# Fitting an antibody to a ParB-like nuclease family protein

The surface this antibody covered on its target, a ParB-like nuclease family protein from Pseudomonadota, was a patchwork of helices and loops. A loop tyrosine lay beside a hydrophobic patch, with acidic and basic side chains nearby. The binder was an Fv, a pair of heavy (VH) and light (VL) variable domains.

Target sequence: MNLRPQYHLRPSPQGLLAWDVRKLIALAAQQQVQPRWIALSEIAELDQRYWFSEPGDEPTPRAIAEHLKLVEAADTAYPILLDAEGRLMDGMHRAVKRLAQGHTDIWALQLHSTPAPDFVDADPENLPYDD

Starting design: VH: QVQLVQSGAEVKKPGASVKVSCKAFGYTFNIYVIHWVRQAPGQGLEWVGWIIFDLGITNYAQKFQGRVTMTRDTSISTAYMELSRLRSDDTAVYYCARSEEDSAGLSIWGQGTMVTVSS VL: DIQMTQSPSSVSASVGDRVTIACRASESVNNDLNWYQQRPGKAPQLLIYAASRLHSGVPSRFSGSGSGTDFTLTINSLQPEDFATYYCQQDYTSLLTFGGGTKLEIK

Folding the sequences together gives this model.
């Protein structure tokens, strides 16, 4: 739950942009996106600071171990989600799992168009969460 | 907690089709995959296929290609498995089971649906 | 398809015994190996995922080990409720496969 966020977050000049991942999945279904295998080398975020990119985030061995547990548990049958420009919106633990296993490709859905964020200048602690 | 409840037992003749339903109860935040697994009397577990519930994307075991169709109705939280051109060796208990995109393993199972194919 | 072979097909044991069940894949599945328990007349229940991770609520007397092609389920100090059939299953590929099962019977 707290380890699998409901929202995809991106920094921007207007503050944090937030997308509800479930709405993104519904949009992919509406667009009738066909899944395809893509090269892991196409996922730029694998080569960027991703999990520890905010001020105060520390890649301690304990923090890394928590991510490793999620990587090991990930179900790579479920495709990752990319925006229209090929940027990752969901599935980093699945992507890292495939990479660590020595694969070169991953099952992916790419949106035909990137929707406007659900929130602009978001505070992650104040985002509405479904229950 | 999430529960999967399946439709009742079916008796069919060879050549017919059967459609088994699997309704999810309980609140879920997660995006998940519904698997179908069957078990012939006295035999082991056999994977039939999966459907990614929210997307409708399917994948079937080679043995069932061309005879199985998996669908879902998101408005009633229900997945379906339809098996056509039934044979006597399709007699089995058919289970639906759930995995989550970030939690491997089939952690939640339906109660099973007995399908009997006899002439 | 990846073939999963379990051994033994059955085993007799007593309460308090330590039992091991083997599972071998026809090709590497890395750590993508799950174990299930099925009691007679019941649906299977997940015990272990990712080769060695206990599912929530599973007693610590169950453990899984191995990687690649060779995996082991171990039950320490058998309890009466542990007499069931056990299945391994790989989810390394999108085409899941189960082992043939191992029936654990009371001696």
């Amino acid at each position: 739950m707290n380890l699998r966020p409901q929202y995809h977050l991106r920094p921007s000049p207007q503050g944090l942009l937030a997308w509800d991942v479930r709405k993104l999945i519904a949009l992919a279904a509406q667009q009738q996106v066909q899944p395809r295998w893509i090269a892991l080398s196409e996922i730029a975020e694998l080569d960027q600071r991703y999990w520890f990119s905010e001020p105060g985030d520390e890649p301690t061995p304990r923090a890394i171990a928590e991510h490793l547990k999620l990587v090991e548990a990930a179900d790579t049958a479920y495709p990752i989600l990319l925006d229209a420009e090929g940027r990752l919106m969901d599935g980093m633990h699945r992507a890292v799992k495939r990479l660590a296993q020595g694969h070169t490709d991953i099952w992916a859905l790419q949106l035909h168009s990137t929707p406007a964020p659900d929130f602009v200048d978001a505070d992650p602690e104040n985002l509405p969460y479904d229950d | 907690q999430v529960q999967l409840v399946q439709s009742g037992a079916e008796v069919k003749k060879p050549g017919a089709s059967v459609k088994v339903s699997c309704k999810a109860f309980g609140y879920t935040f997660n995006i998940y995959v519904i698997h179908w697994v069957r078990q012939a009397p006295g035999q082991g577990l056999e994977w039939v296929g999966w459907i990614i519930f929210d997307l409708g994307i399917t994948n079937y075991a080679q043995k069932f290609q061309g005879r199985v169709t998996m669908t879902r109705d998101t408005s009633i939280s229900t997945a379906y498995m339809e098996l056509s051109r039934l044979r006597s060796d399709d007699t089995a208990v058919y289970y639906c089971a759930r995995s989550e995109e970030d939690s491997a393993g089939l952690s939640i199972w339906g109660q099973g649906t007995m399908v009997t194919v006899s002439s | 398809d990846i073939q999963m072979t379990q051994s033994p097909s059955s085993v007799s044991a007593s309460v308090g015994d330590r039992v091991t069940i083997a599972c071998r894949a026809s090709e590497s599945v890395n750590n993508d190996l799950n174990w299930y328990q099925q009691r007679p007349g019941k649906a299977p229940q997940l015990l272990i995922y990712a080769a060695s991770r206990l599912h929530s609520g599973v007693p610590s007397r169950f453990s899984g080990s191995g990687s690649g092609t060779d995996f082991t389920l171990t039950i320490n100090s058998l309890q009466p409720e542990d007499f069931a059939t056990y299945y391994c299953q790989q989810d390394y590929t999108s085409l899941l496969t189960f082992g043939g099962g191992t029936k654990l019977e009371i001696k």

Every structure and binding change here was computed rather than measured. Residues are numbered sequentially along each chain, not by an antibody scheme.

At the start, VH covered target Ile25 and Tyr78 and formed salt bridges with Arg4 and Arg94, while VL paired with target Glu72 and Lys97. Each design added a mutation to the best sequence so far, called the reference, and only improvements were carried forward.

## 1. VH p.Phe29Tyr

As for p.Phe29Tyr, predicted binding ended up far worse, and the reference stood. In CDR-H1, Phe29 had only grazed target Gln6 and Arg22. Adding a hydroxyl left the complex without a reliable pose, a loss those faint contacts did not explain.

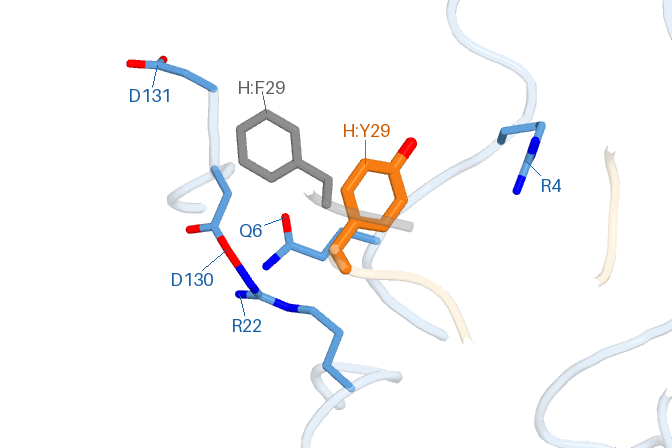
VH p.Phe29Tyr, with the old side chain gray, the new one orange, and target residues including Gln6 and Arg22 blue. Dashes in these pictures mark polar contacts in a single prediction; the description keeps to bonds found in a majority of the models.

## 2. VH p.Ile31Val

The prediction was that p.Ile31Val weakened binding, so it was dropped. Ile31 of CDR-H1 had rested against target Ile25 and Tyr78. Valine is one carbon smaller and may have filled that hydrophobic space less well, though its placement was uncertain.

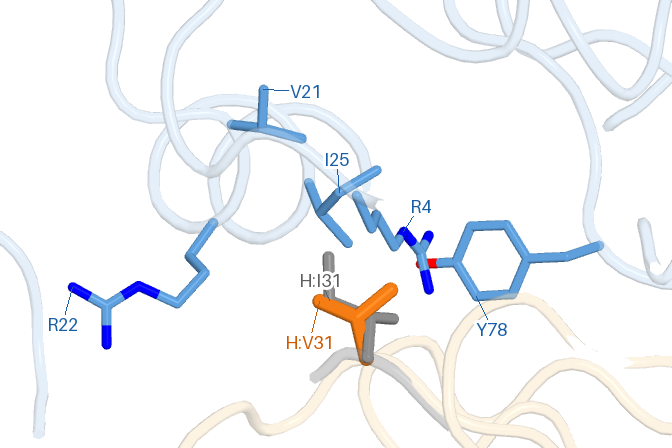
VH p.Ile31Val beside target Ile25 and Tyr78.

## 3. VL p.Arg53Thr

Here is what p.Arg53Thr did: it lowered predicted affinity. Arg53 of CDR-L2 had formed a salt bridge with target Glu72, on a helix. No dependable structure emerged, but a short, neutral threonine probably could not reach that carboxylate. Arginine stayed.

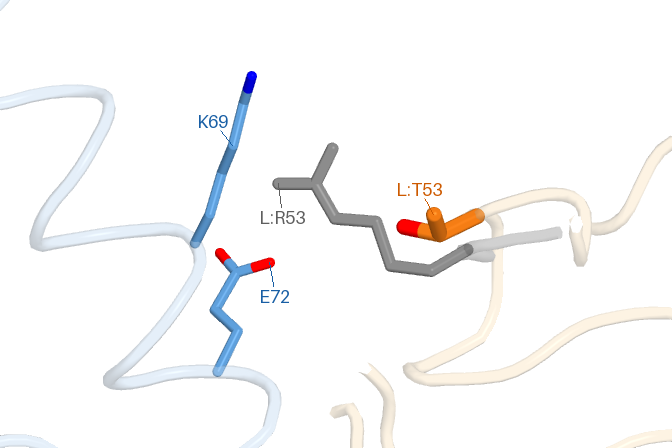
VL p.Arg53Thr with target Lys69 and Glu72.

## 4. VL p.Asn30Arg

The outcome of p.Asn30Arg was a loss in modelled binding. Asn30 of CDR-L1 had lightly brushed target Gln101. A long, charged arginine may have been awkward there, but the mutant's pose was unresolved and the cause unclear.

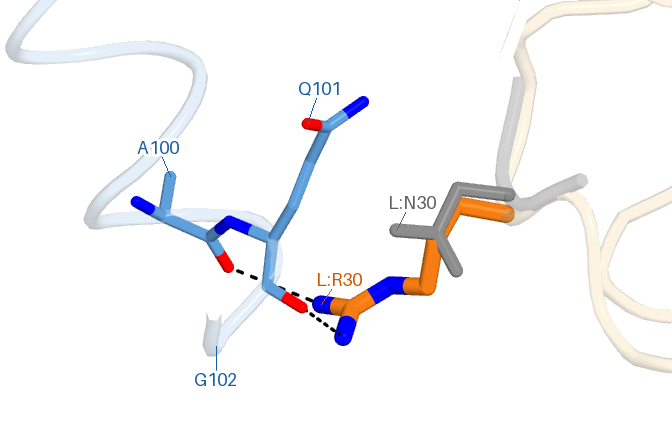
VL p.Asn30Arg near target Ala100, Gln101 and Gly102.

## 5. VH p.Ile52Asp

Set against the reference, p.Ile52Asp fell far short in predicted binding. Ile52 of CDR-H2 had leaned on target Tyr78. The mutant could not be placed with confidence; aspartate likely removed a hydrophobic contact while putting a charge where water had limited access.

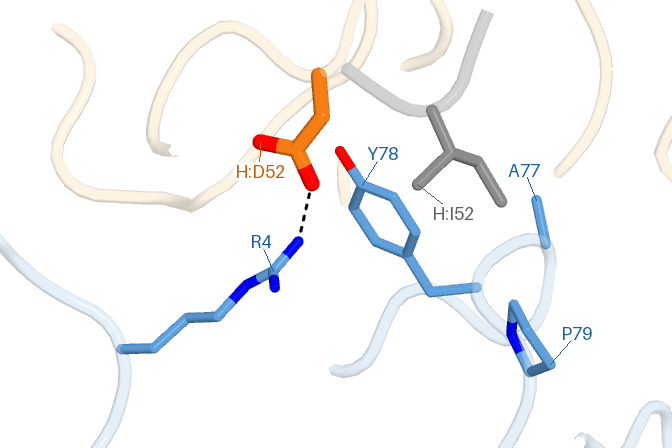
VH p.Ile52Asp beside target Ala77, Tyr78 and Pro79.

## 6. VH p.Asp102Pro

When the binder took on p.Asp102Pro, the result was a large predicted loss of binding. Asp102 of CDR-H3 had made a salt bridge with target Arg4. Proline removes the charge and constrains the backbone, and without a trustworthy pose these effects could not be separated.

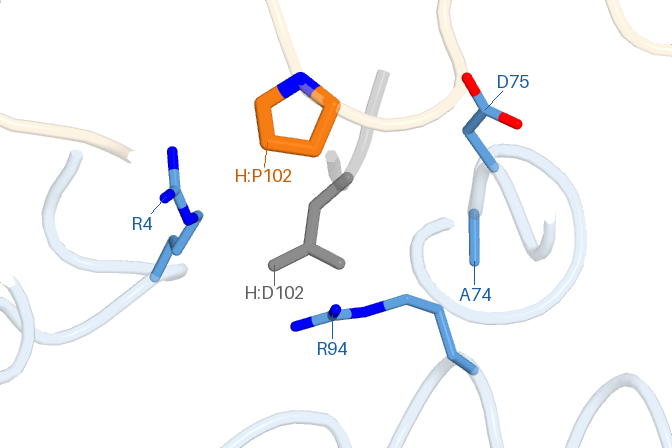
VH p.Asp102Pro laid onto the earlier design's pose, with target Arg4, Asp75 and Arg94.

## 7. VH p.Ile52Leu

With p.Ile52Leu, the antibody ended up binding worse in the prediction, and its pose was uncertain. Leucine keeps isoleucine's size and hydrophobicity but branches farther from the backbone. This suggested that shape also mattered where CDR-H2 met target Tyr78.

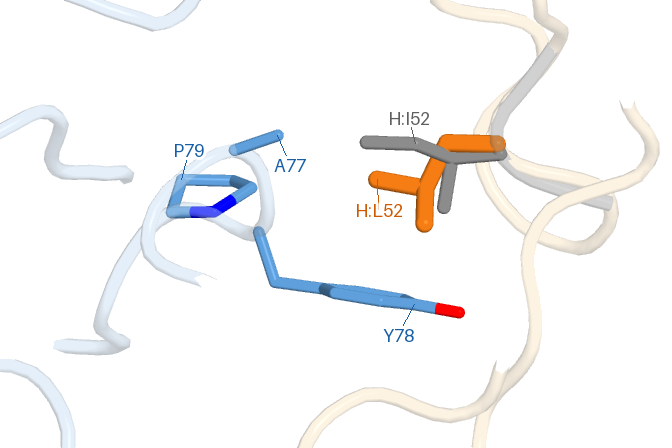
VH p.Ile52Leu with target Ala77, Tyr78 and Pro79.

## 8. VL p.Ala50His

The computed verdict was that p.Ala50His greatly weakened binding. Ala50 of CDR-L2 had sat against target Glu72. An imidazole ring may not have fitted where a methyl group did, although there was no reliable structure to confirm crowding. The starting design remained the reference.

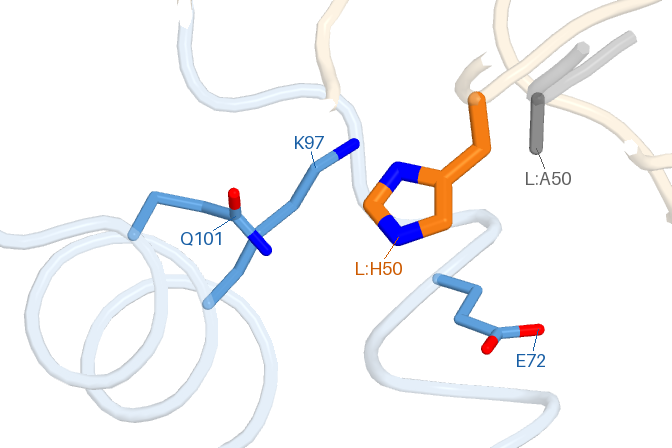
VL p.Ala50His near target Glu72, Lys97 and Gln101.

## 9. VH p.Ile31Leu

What p.Ile31Leu did was raise predicted affinity, making this the new reference. Isoleucine had touched target Ile25 and Tyr78. Leucine kept the Ile25 contact and made a backbone hydrogen bond to Tyr78, while VH Leu55 lost touch with target Ala29. The different branching may have let CDR-H1 settle more comfortably.

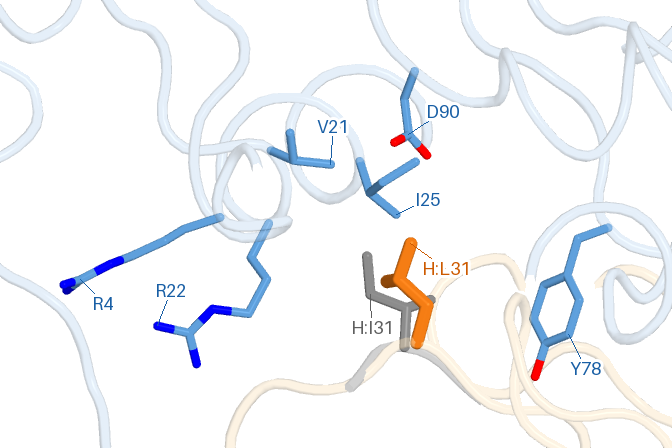
VH p.Ile31Leu among target Arg4, Ile25 and Tyr78.

## 10. VH p.Ile52Tyr

For engagement of the target, p.Ile52Tyr brought a large predicted loss and was discarded. Isoleucine's packing against target Tyr78 gave way to an unresolved pose. Aromatic rings can stack, but this one was probably too bulky for a spot where even leucine had fared poorly.

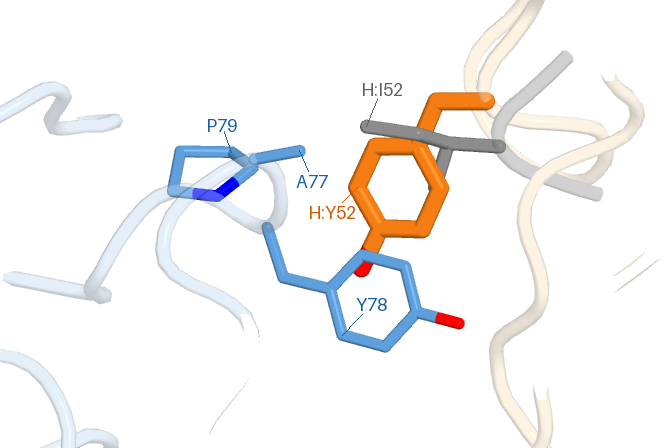
VH p.Ile52Tyr next to target Ala77, Tyr78 and Pro79.

## 11. VL p.Ser94Leu

In predicted binding, p.Ser94Leu outperformed the reference and was kept. Ser94 of CDR-L3 had made no consistent contact, whereas leucine reached target Trp37, on a strand, and Ala77, in a loop. Covering these nonpolar groups apparently outweighed losses elsewhere. VH Thr28 gave up a backbone hydrogen bond to target Arg22, and VH Glu101 lost its backbone bond with target Asp75 and its packing against Arg94.

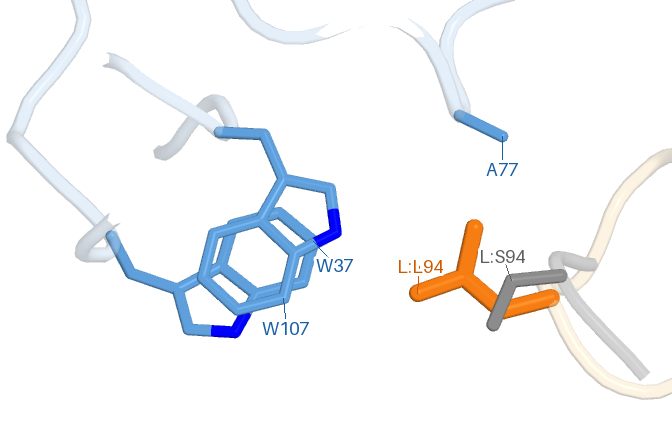
VL p.Ser94Leu with target Trp37, Ala77 and Trp107.

## 12. VH p.Val33Ile

Once the binder took on p.Val33Ile, modelled binding improved, and this design became the reference. Val33 of CDR-H1 had met target Tyr78 through packing and a backbone hydrogen bond. Isoleucine lay against both Tyr78 and Ala77, though the hydrogen bond was not seen in this model. Its extra carbon plausibly filled space along the target loop.

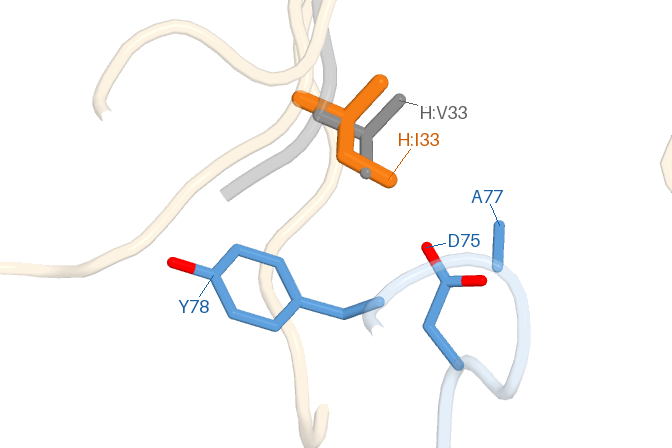
VH p.Val33Ile beside target Asp75, Ala77 and Tyr78.

## 13. VH p.Phe29Tyr

As for p.Phe29Tyr on this reference, predicted binding ended up about the same, so phenylalanine stayed. Either ring rested on target Arg22. VH Ser99 gained a hydrogen bond to target Tyr78, while VH Trp50 and Leu55 lost contact with target Ala77 and Ile25, respectively. The contrast with design 1 suggested that this mutation's effect depended on the surrounding sequence.

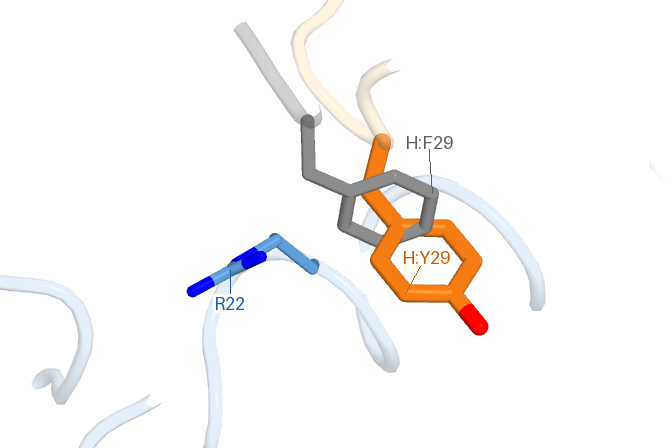
VH p.Phe29Tyr with target Arg22.

## 14. VH p.Ala104Leu

The prediction for p.Ala104Leu was much weaker binding, and it was dropped. Ala104 of CDR-H3 had nestled against target Ala73, their backbones hydrogen bonded. The mutant had no convincing pose, but such a close approach probably left little room for leucine.

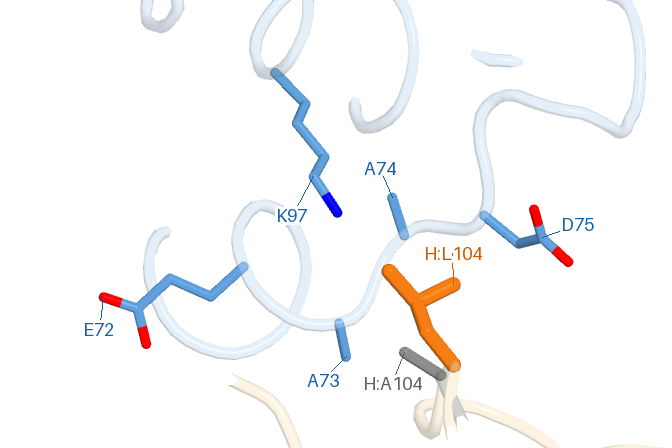
VH p.Ala104Leu laid onto the earlier design's pose, near target Glu72, Ala73 and Ala74.

## 15. VL p.Leu96Arg

Here is what p.Leu96Arg did: it increased expected affinity and was carried forward. Leu96 of CDR-L3 had no steady partner, while arginine formed a salt bridge with target Asp75. Its length and positive charge seemed well suited to that acidic loop residue. In VH, Ile52 gained contact with target Pro79 and Asp102 with target Tyr78, while Leu55 traded target Ile25 for Ala28.

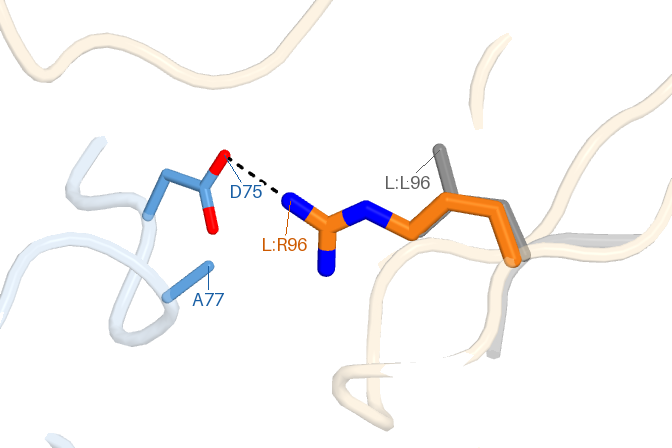
VL p.Leu96Arg near target Asp75 and Ala77.

## 16. VL p.Arg53His

In computed binding, p.Arg53His roughly matched the reference and was not adopted. Arginine had paired with target Glu72, lain against Lys69 and hydrogen bonded to the Lys69 backbone. Histidine made just a hydrogen bond to Glu72, while VH contacts around target Ile25 and Tyr78 reshuffled. Keeping a polar link to Glu72 may explain why histidine was tolerated when threonine, in an earlier background, was not.

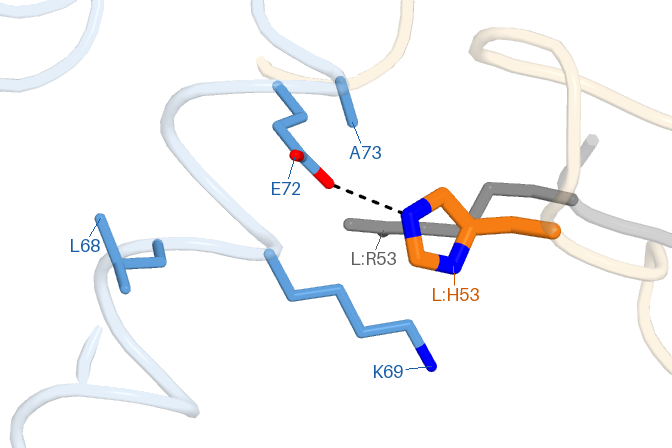
VL p.Arg53His beside target Lys69 and Glu72.

## 17. VH p.Leu31His

When the binder took on p.Leu31His, predicted binding was essentially unchanged, and leucine stayed. Histidine still covered target Ile25 and Tyr78 but lacked leucine's packing and backbone hydrogen bond with Arg4. Among other shifts, VH Glu101 picked up contact with target Arg4. A ring of similar bulk apparently served as well as leucine.

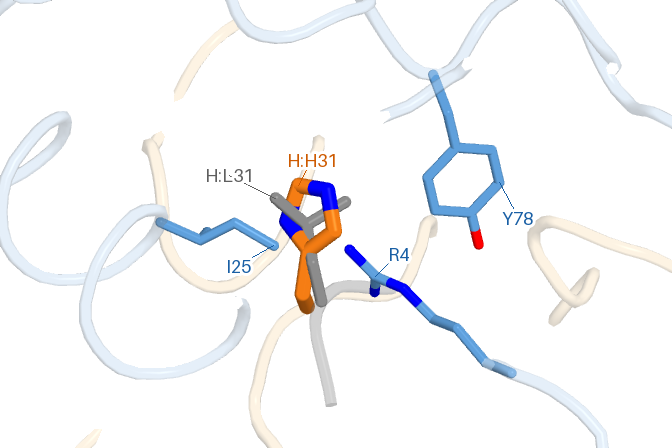
VH p.Leu31His with target Arg4, Ile25 and Tyr78.

## The best design and what the predictions favored

Design 15 ranked highest, carrying VH p.Ile31Leu + p.Val33Ile and VL p.Ser94Leu + p.Leu96Arg. Its predicted binding was far better than the starting design's, and its interface was modelled with confidence.

Final design: VH: QVQLVQSGAEVKKPGASVKVSCKAFGYTFNLYIIHWVRQAPGQGLEWVGWIIFDLGITNYAQKFQGRVTMTRDTSISTAYMELSRLRSDDTAVYYCARSEEDSAGLSIWGQGTMVTVSS VL: DIQMTQSPSSVSASVGDRVTIACRASESVNNDLNWYQQRPGKAPQLLIYAASRLHSGVPSRFSGSGSGTDFTLTINSLQPEDFATYYCQQDYTLLRTFGGGTKLEIK

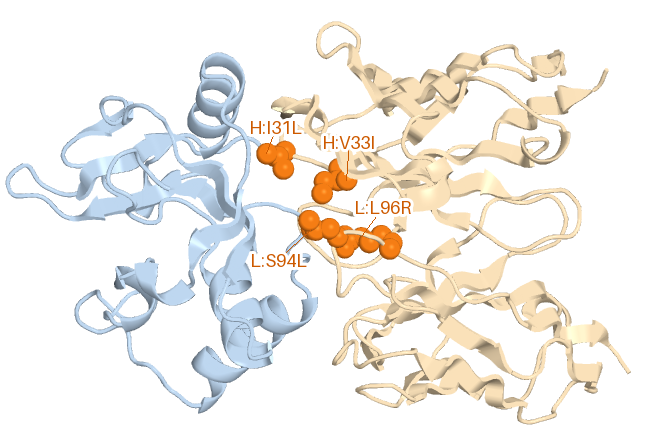
The final complex, with the target pale blue, the binder pale orange, and side chains that differ from the start as orange spheres.

The predictions favored closely fitted, mostly hydrophobic side chains around target Ile25 and the loop from Ala77 to Pro79: leucine or histidine at VH 31, and isoleucine at VH 33 and 52. Leucine at VL 94 extended that cover to target Trp37.

They also favored complementary polar partners: arginine at VL 96 for target Asp75, arginine or histidine at VL 53 for target Glu72, and aspartate at VH 102 for target Arg4 and Arg94. VL Asp32 paired with target Lys97 but was never varied.

The changes to avoid, by these predictions, were bulk in place of VH Ala104 or VL Ala50, proline at VH 102, and aspartate, tyrosine or even leucine at VH 52. Valine at VH 31, threonine at VL 53 and arginine at VL 30 also cost modelled binding, and tyrosine at VH 29 was neutral at best.